Designing a nanobody against a Rhodospirillales aldolase

The target is a protein from Rhodospirillales annotated as an aldolase, and the sequence here may be just one domain of it. The binding site lies on helices that mix hydrophobic and charged side chains.

Target sequence: MTVFDDREKAFEAKFHLDQEMEFKVRVRRDKLLGLWAADKMGISGDAARTYALSVVDVEFNGSDHDCGHKVLRDFGANGIAIGEDEIRHRMAVLMEIAREQIYEEMSTGSHGARPT

Starting nanobody: QVQLVESGGGLVQAGDSLRLSCAASGRTISTYDMGWFRQALGKEREFVAVIGWSGDETYYTDSVKGRFTISRDNAKNTVYLQMNSLKPEDTAVYYCARLLWFLGGSGAPLDNVDYWGQGTQVTVSS

This is the structural model for those sequences.
Amino acid sequence: MTVFDDREKAFEAKFHLDQEMEFKVRVRRDKLLGLWAADKMGISGDAARTYALSVVDVEFNGSDHDCGHKVLRDFGANGIAIGEDEIRHRMAVLMEIAREQIYEEMSTGSHGARPT
Amino acid sequence: QVQLVESGGGLVQAGDSLRLSCAASGRTISTYDMGWFRQALGKEREFVAVIGWSGDETYYTDSVKGRFTISRDNAKNTVYLQMNSLKPEDTAVYYCARLLWFLGGSGAPLDNVDYWGQGTQVTVSS
């Protein structure tokens, strides 16, 4: 195995890991967004978890592939006066949080939910 | 990574005021909802005050309304808790927290905290 072969294998492994990490981060962000949206609509318990899964599902199985548009539509249908700019702000914040959670889980085996 | 460091705690007399500061480092907190929580000896940590990322929305637990004020200075990456008319019942370790989000009228449950500060002791003697 040559130095070029080792470098190519390393790039391919990193690229695959990066894609797997980005997938996990997006799924986590979508779940968090769904839970946030459920809270705003007054949905709790199992129904909130089911709603969050439907937000994740739009990303991968819907024709729109935009979970932000789903949340915007659902807010409108439920009388929640939260517009697209605020939804996009929350999505950006939750993406950062999701990335931190996934990276911590990969290094420690759990996300820190307890006080420091 | 964000680190939250509280300061301004200490020993005071009932009726005194204190101002707590929470300095954030490593990342800006300007886009995040933030909160103050407290834990008295032998008790569960409880929400005290929360402030929205824009600064326009605040909410307080009933026992501190009218006495405590949460504020933020995004240019200094800092959140404050002004505590007036302190009572012995306010004795606790006070924690700054970065939130996933909060809801008006319910504050923030502990599960909505993603980063805690180190805590600062406030002791109010009668």
């Amino acid at each position: 195995m040559t130095v070029f072969d080792d470098r190519e294998k390393a790039f391919e492994a990193k690229f695959h890991l990066d894609q797997e990490m980005e997938f996990k981060v997006r799924v986590r962000r979508d779940k968090l967004l769904g839970l946030w949206a459920a809270d705003k609509m007054g949905i709790s318990g199992d129904a909130a978890r089911t709603y969050a899964l439907s937000v994740v599902d739009v990303e991968f199985n819907g024709s729109d592939h935009d979970c932000g548009h789903k949340v915007l539509r659902d807010f409108g249908a439920n009388g929640i006066a939260i517009g697209e700019d605020e939804i996009r702000h929350r999505m950006a914040v939750l993406m950062e949080i999701a990335r931190e959670q996934i990276y911590e889980e990969m290094s420690t085996g759990s996300h820190g939910a307890r006080p420091t | 990574q964000v680190q939250l460091v509280e300061s301004g705690g200490g020993l005071v007399q009932a009726g005194d005021s204190l101002r707590l500061s929470c300095a954030a480092s490593g990342r800006t907190i300007s886009t995040y909802d933030m909160g103050w929580f407290r834990q008295a000896l032998g008790k569960e940590r409880e929400f005290v005050a929360v402030i929205g990322w824009s600064g326009d929305e605040t909410y307080y637990t009933d026992s501190v309304k009218g006495r405590f004020t949460i504020s933020r200075d995004n240019a200094k990456n800092t959140v404050y808790l002004q505590m007036n008319s302190l009572k012995p019942e306010d004795t606790a370790v006070y924690y700054c927290a970065r939130l996933l989000w909060f809801l008006g009228g319910s504050g923030a449950p502990l599960d909505n905290v993603d980063y805690w500060g180190q805590g600062t002791q406030v002791t109010v003697s009668s």

Residues are numbered sequentially along each chain, not by an antibody scheme. All structures here are modelled, so read every effect on binding as a prediction, not a measurement.

At the start, the binder's CDR1 and CDR2 meet the target around H89, while CDR3 reaches from L35 and D39 across to I97 and E100. Each design edits the running best, initially the starting nanobody, and is compared with it.

Problem: Binder L103, in CDR3, rests against target D39. Could L to T at position 103 weaken the interaction with the target?

Solution: Unlikely; it is predicted to strengthen it. T103 hydrogen-bonds to D39, and a small polar side chain probably suits this acidic neighbour better than leucine does. This design becomes the running best.

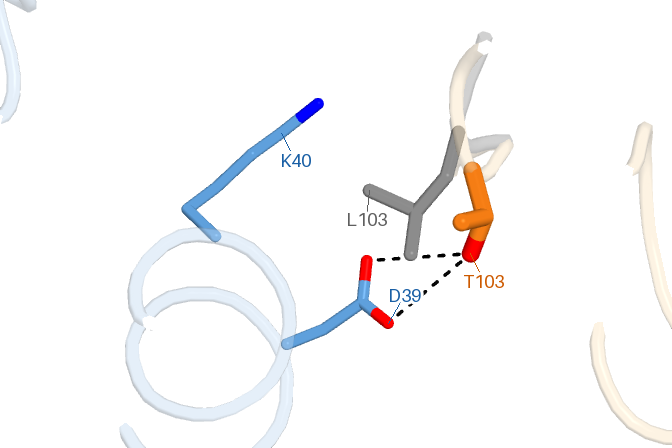
L to T at position 103 beside target D39 and K40, with the old side chain gray, the new one orange and target residues blue. Each close-up shows one of several predicted models, with close polar atoms joined by dashes; the text counts only contacts that most of the models share.

Problem: Binder G105, in CDR3, has no lasting target contact. If the running best acquires G to N at position 105, which direction would binding move?

Solution: Probably nowhere; the prediction stays flat. N105 also lacks a lasting contact, which may explain this, although binder Y32 loses a hydrogen bond to target E96. The edit is not kept.

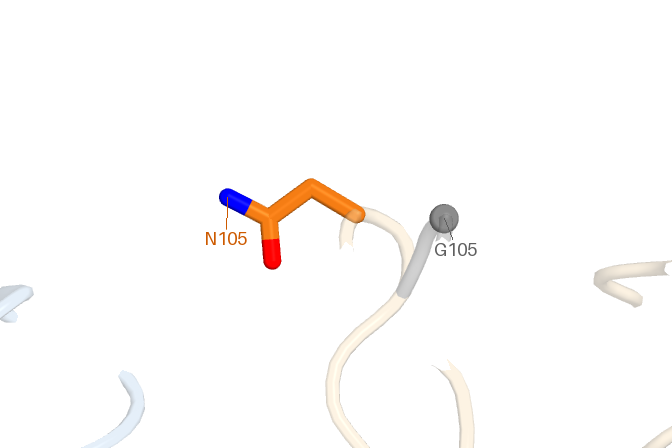
G to N at position 105, with no target residue near enough to draw.

Problem: In CDR3, binder L100 lies against target I97 and hydrogen-bonds to target R90 through the backbone, while binder D114 sits near the like-charged target E100. With L to I at position 100 and D to L at position 114, does the binder hold on any differently?

Solution: Yes, its predicted hold is far weaker, and the model cannot place it reliably. Removing a like charge sounds helpful, but D114 may support the loop's shape. Neither edit can be blamed from this pair alone, and both are dropped.

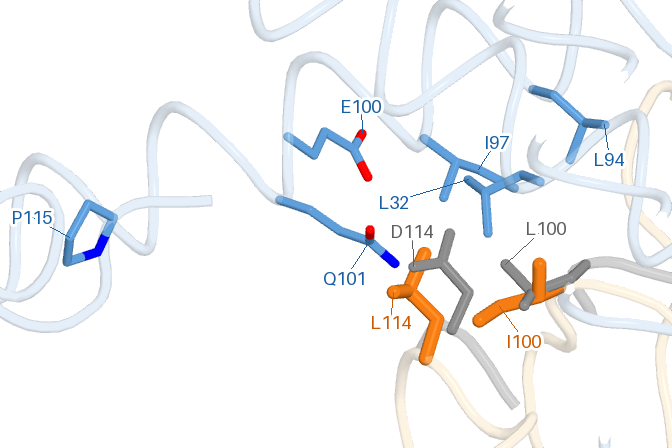
L to I at position 100 and D to L at position 114, with target residues including L94, I97 and E100.

Problem: Binder L99, in CDR3, makes no consistent target contact. Does L to I at position 99 strengthen, weaken or preserve binding?

Solution: It weakens it greatly, by this computed estimate, and is discarded. I99 makes no consistent contact either, and binder W101 even gains contact with target L32, so the contacts do not explain the loss. Isoleucine's branching near the backbone may disturb the loop.

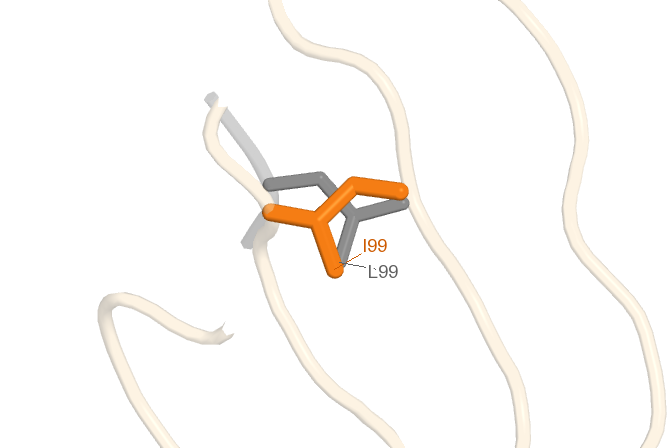
L to I at position 99, with no target residue within drawing range.

Problem: In CDR3, binder W101 nestles against target L35, W36 and L94, while binder D111 has no lasting target contact. How is the favourability of binding affected by W to F at position 101 with D to E at position 111?

Solution: It goes down sharply in the prediction, and no dependable binding geometry emerges. The smaller ring may underfill the hydrophobic patch, though the edit at 111 could contribute. Neither is kept.

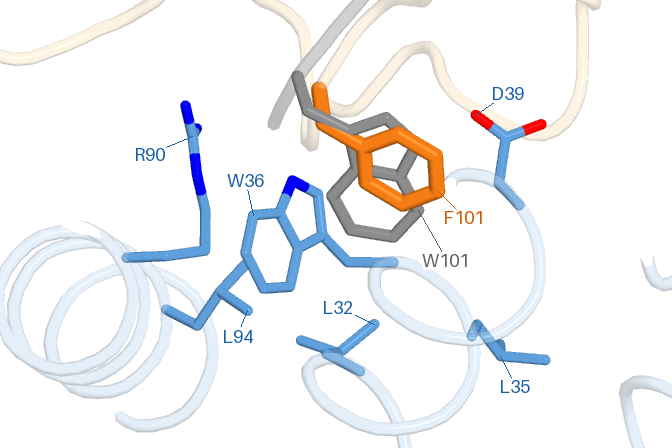
W to F at position 101 among target L32, L35, W36, D39, R90 and L94.

Problem: Binder R27, in CDR1, forms salt bridges with target E96 and E100, and binder T103 hydrogen-bonds to target D39. What do R to E at position 27 and T to H at position 103 do to recognition?

Solution: Predicted recognition suffers badly, leaving the binder's placement uncertain. Glutamate would face the acids that arginine attracts, and histidine may fit poorly beside D39, but the effects cannot be separated. Both edits are dropped.

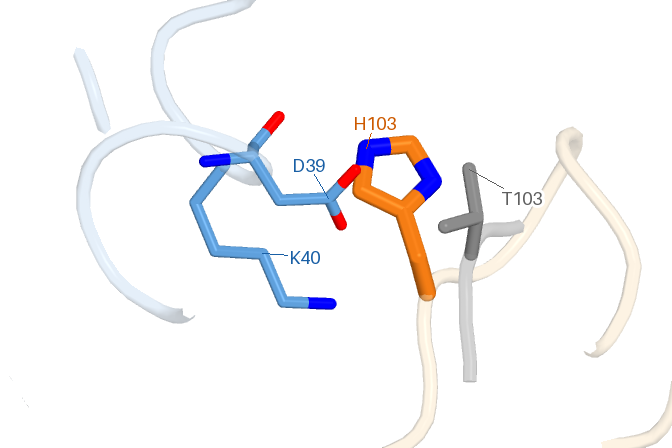
T to H at position 103 near target D39 and K40, with the variant overlaid on the earlier design's pose.

Problem: In CDR1, binder Y32 lies against target V93 and I97 and hydrogen-bonds to target E96, while binder D33 forms a salt bridge with target R90. Could Y to F at position 32 with D to R at position 33 weaken the interaction?

Solution: Yes, it is predicted to weaken it severely, with no trustworthy placement. Arginine facing R90 would turn attraction into repulsion, a plausible cause that this pair does not isolate. The running best stands.

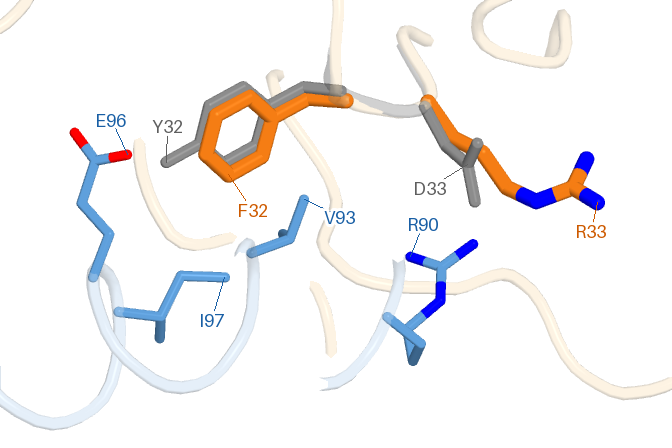
Y to F at position 32 and D to R at position 33, overlaid on the earlier pose, with target R90, V93, E96 and I97.

Problem: Binder F102, in CDR3, only grazes target K40. If the running best acquires F to I at position 102, which direction would binding move?

Solution: Upward, the model predicts. I102 makes a backbone hydrogen bond to K40, and binder G104 gains one to target D39 as T103 loses its own bond there. Replacing the ring may let the loop's backbone settle against the helix. This design becomes the running best.

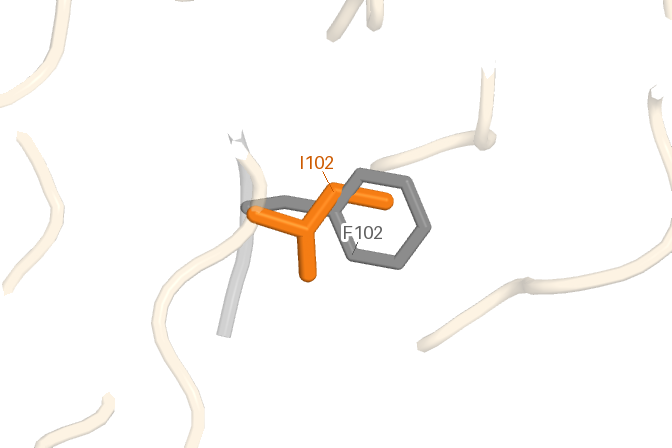
F to I at position 102, with no target residue close enough to show.

Problem: Binder G105 still has no lasting target contact. If we swap in G to N at position 105 on this new background, does the binder hold on any differently?

Solution: Not really; the predicted hold is much as before. Asparagine again finds no steady partner on the target, and the edit is set aside.

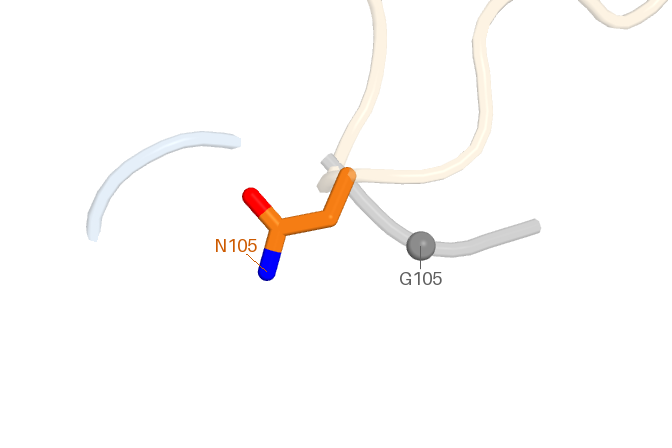
G to N at position 105, with the old binder overlaid on the new pose and no target residue close enough to draw.

Problem: Binder Y32 touches target V93 and I97 and hydrogen-bonds to target E96. Does Y to F at position 32 alone strengthen, weaken or preserve binding?

Solution: It preserves it, by this computed estimate, and is not adopted. F32 lies against all of these residues without the hydrogen bond, so the hydroxyl seems dispensable. That points to D to R at position 33 as the likelier cause of the earlier loss.

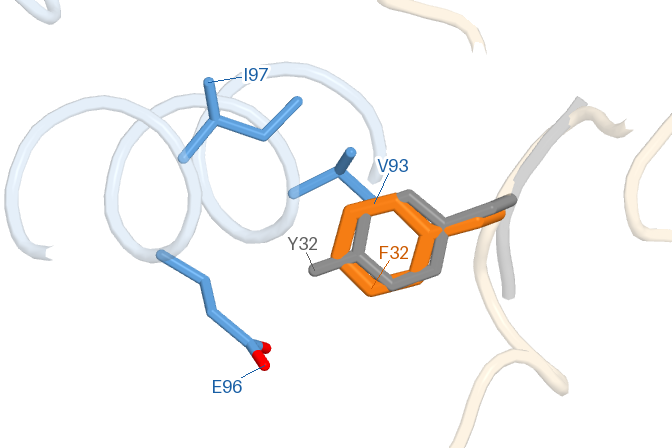
Y to F at position 32 beside target V93, E96 and I97.

Problem: Binder T31, in CDR1, touches target H89 and hydrogen-bonds to it through the backbone, and binder I102 has its backbone bond to target K40. How is the favourability of binding affected by T to A at position 31 with I to M at position 102?

Solution: It is essentially unaffected in the prediction. A31 gives up the packing against H89, but both backbone bonds survive, probably because they need no particular side chain. Neither edit is kept.

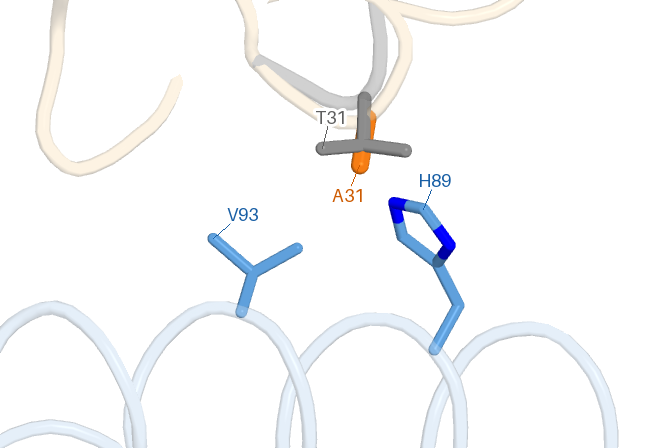
T to A at position 31 near target H89 and V93.

Problem: Binder T31 contacts target H89, while binder T103 now only brushes target D39. What do T to Y at position 31 and T to F at position 103 do to recognition?

Solution: Predicted recognition suffers. Y31 keeps the packing and backbone bond with H89, and F103 still only brushes D39, so the contacts offer little explanation. One or both rings may be too bulky. The pair is dropped.

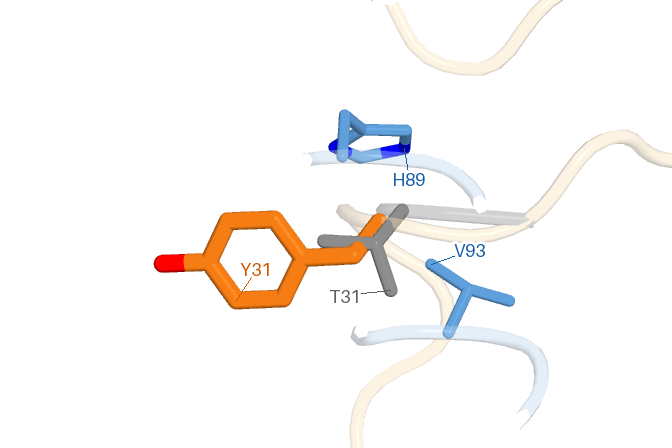
T to Y at position 31 near target H89 and V93.

Problem: Binder G104, in CDR3, has a backbone hydrogen bond to target D39. Could G to Y at position 104 weaken the interaction?

Solution: Unlikely; predicted binding stays similar. Y104 loses the bond and only skims target D39 and K40, suggesting that this bond is not essential. The running best is unchanged.

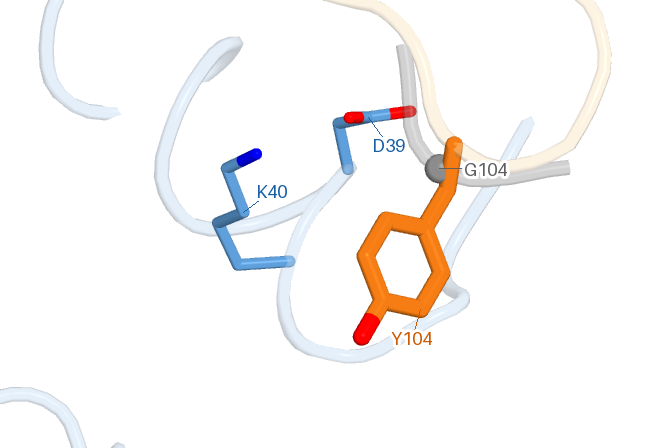
G to Y at position 104 beside target D39 and K40.

Problem: Binder L100 touches target I97 and has a backbone bond to target R90, as binder G104 does to target D39. If the running best acquires L to I at position 100 and G to A at position 104, which direction would binding move?

Solution: Probably nowhere; the prediction is flat, and neither edit is kept. I100 and A104 retain those contacts. Isoleucine's tolerance here casts suspicion on D to L at position 114 in the earlier pair, although the background differs.

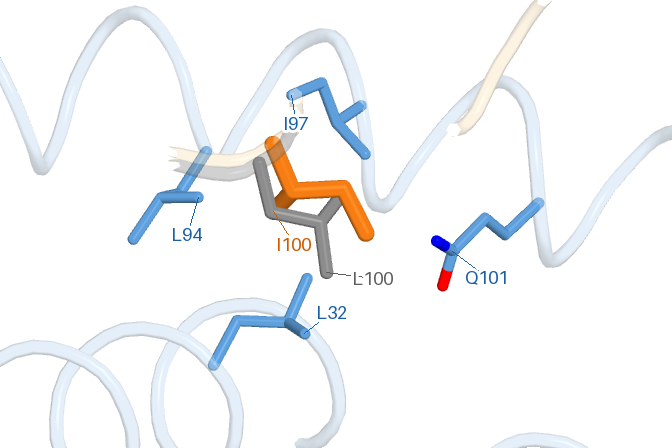
L to I at position 100 among target L32, L94, I97 and Q101.

Problem: Binder T31 rests against target H89 and has a backbone bond to it, while binder G105 has no lasting contact. With T to S at position 31 and G to N at position 105, does the binder hold on any differently?

Solution: Yes, it is predicted to hold on better. S31 keeps only the backbone bond, and N105 gains no steady contact, so the contacts do not explain the gain. Since N105 alone changes little on this same background, serine probably matters, by itself or in combination. Both edits are kept.

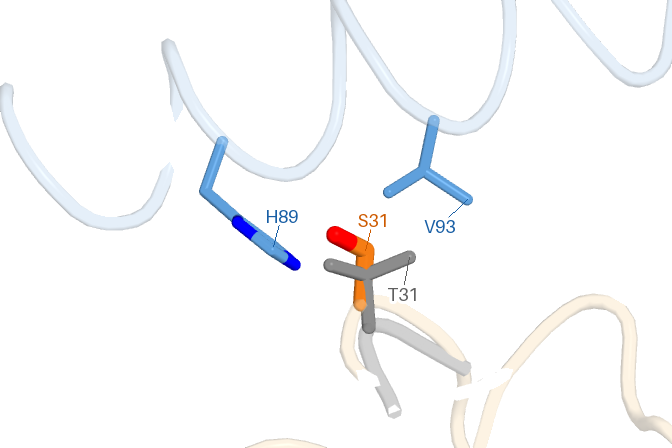
T to S at position 31 near target H89 and V93.

This design is the best overall, carrying S31, I102, T103 and N105. Its modelled interface is confident, and its predicted binding is far better than the starting nanobody's.

Final nanobody: QVQLVESGGGLVQAGDSLRLSCAASGRTISSYDMGWFRQALGKEREFVAVIGWSGDETYYTDSVKGRFTISRDNAKNTVYLQMNSLKPEDTAVYYCARLLWITGNSGAPLDNVDYWGQGTQVTVSS

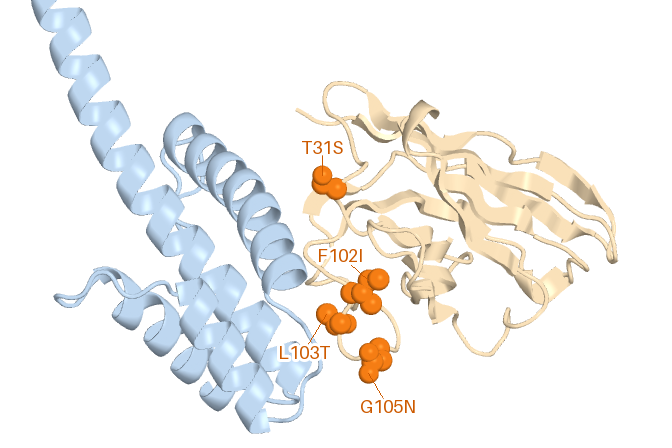
The final complex, with the target pale blue, the binder pale orange and side chains that differ from the start as orange spheres.

The predictions favour a hydrophobic core: binder W101 against target L32, L35, W36 and L94, leucine or isoleucine at binder position 100 against target I97, and tyrosine or phenylalanine at binder position 32 over target V93 and I97. Around it they favour complementary charges, with binder D33 facing target R90 and binder R27 and R98 facing target E100. Beside target H89, where the unedited binder W53 also rests, they favour a small residue at binder position 31, with serine in the best design. Near target D39 and K40, they favour threonine at binder position 103 and isoleucine or methionine at 102, with the loop's backbone making the hydrogen bonds.

The predictions argue against isoleucine at binder position 99, even though it has no steady target contact. On the less direct evidence of paired edits, they also argue against reversing the charge at binder position 27 or 33, shrinking W101, replacing D114 with leucine, and placing aromatic rings at 31 and 103 together.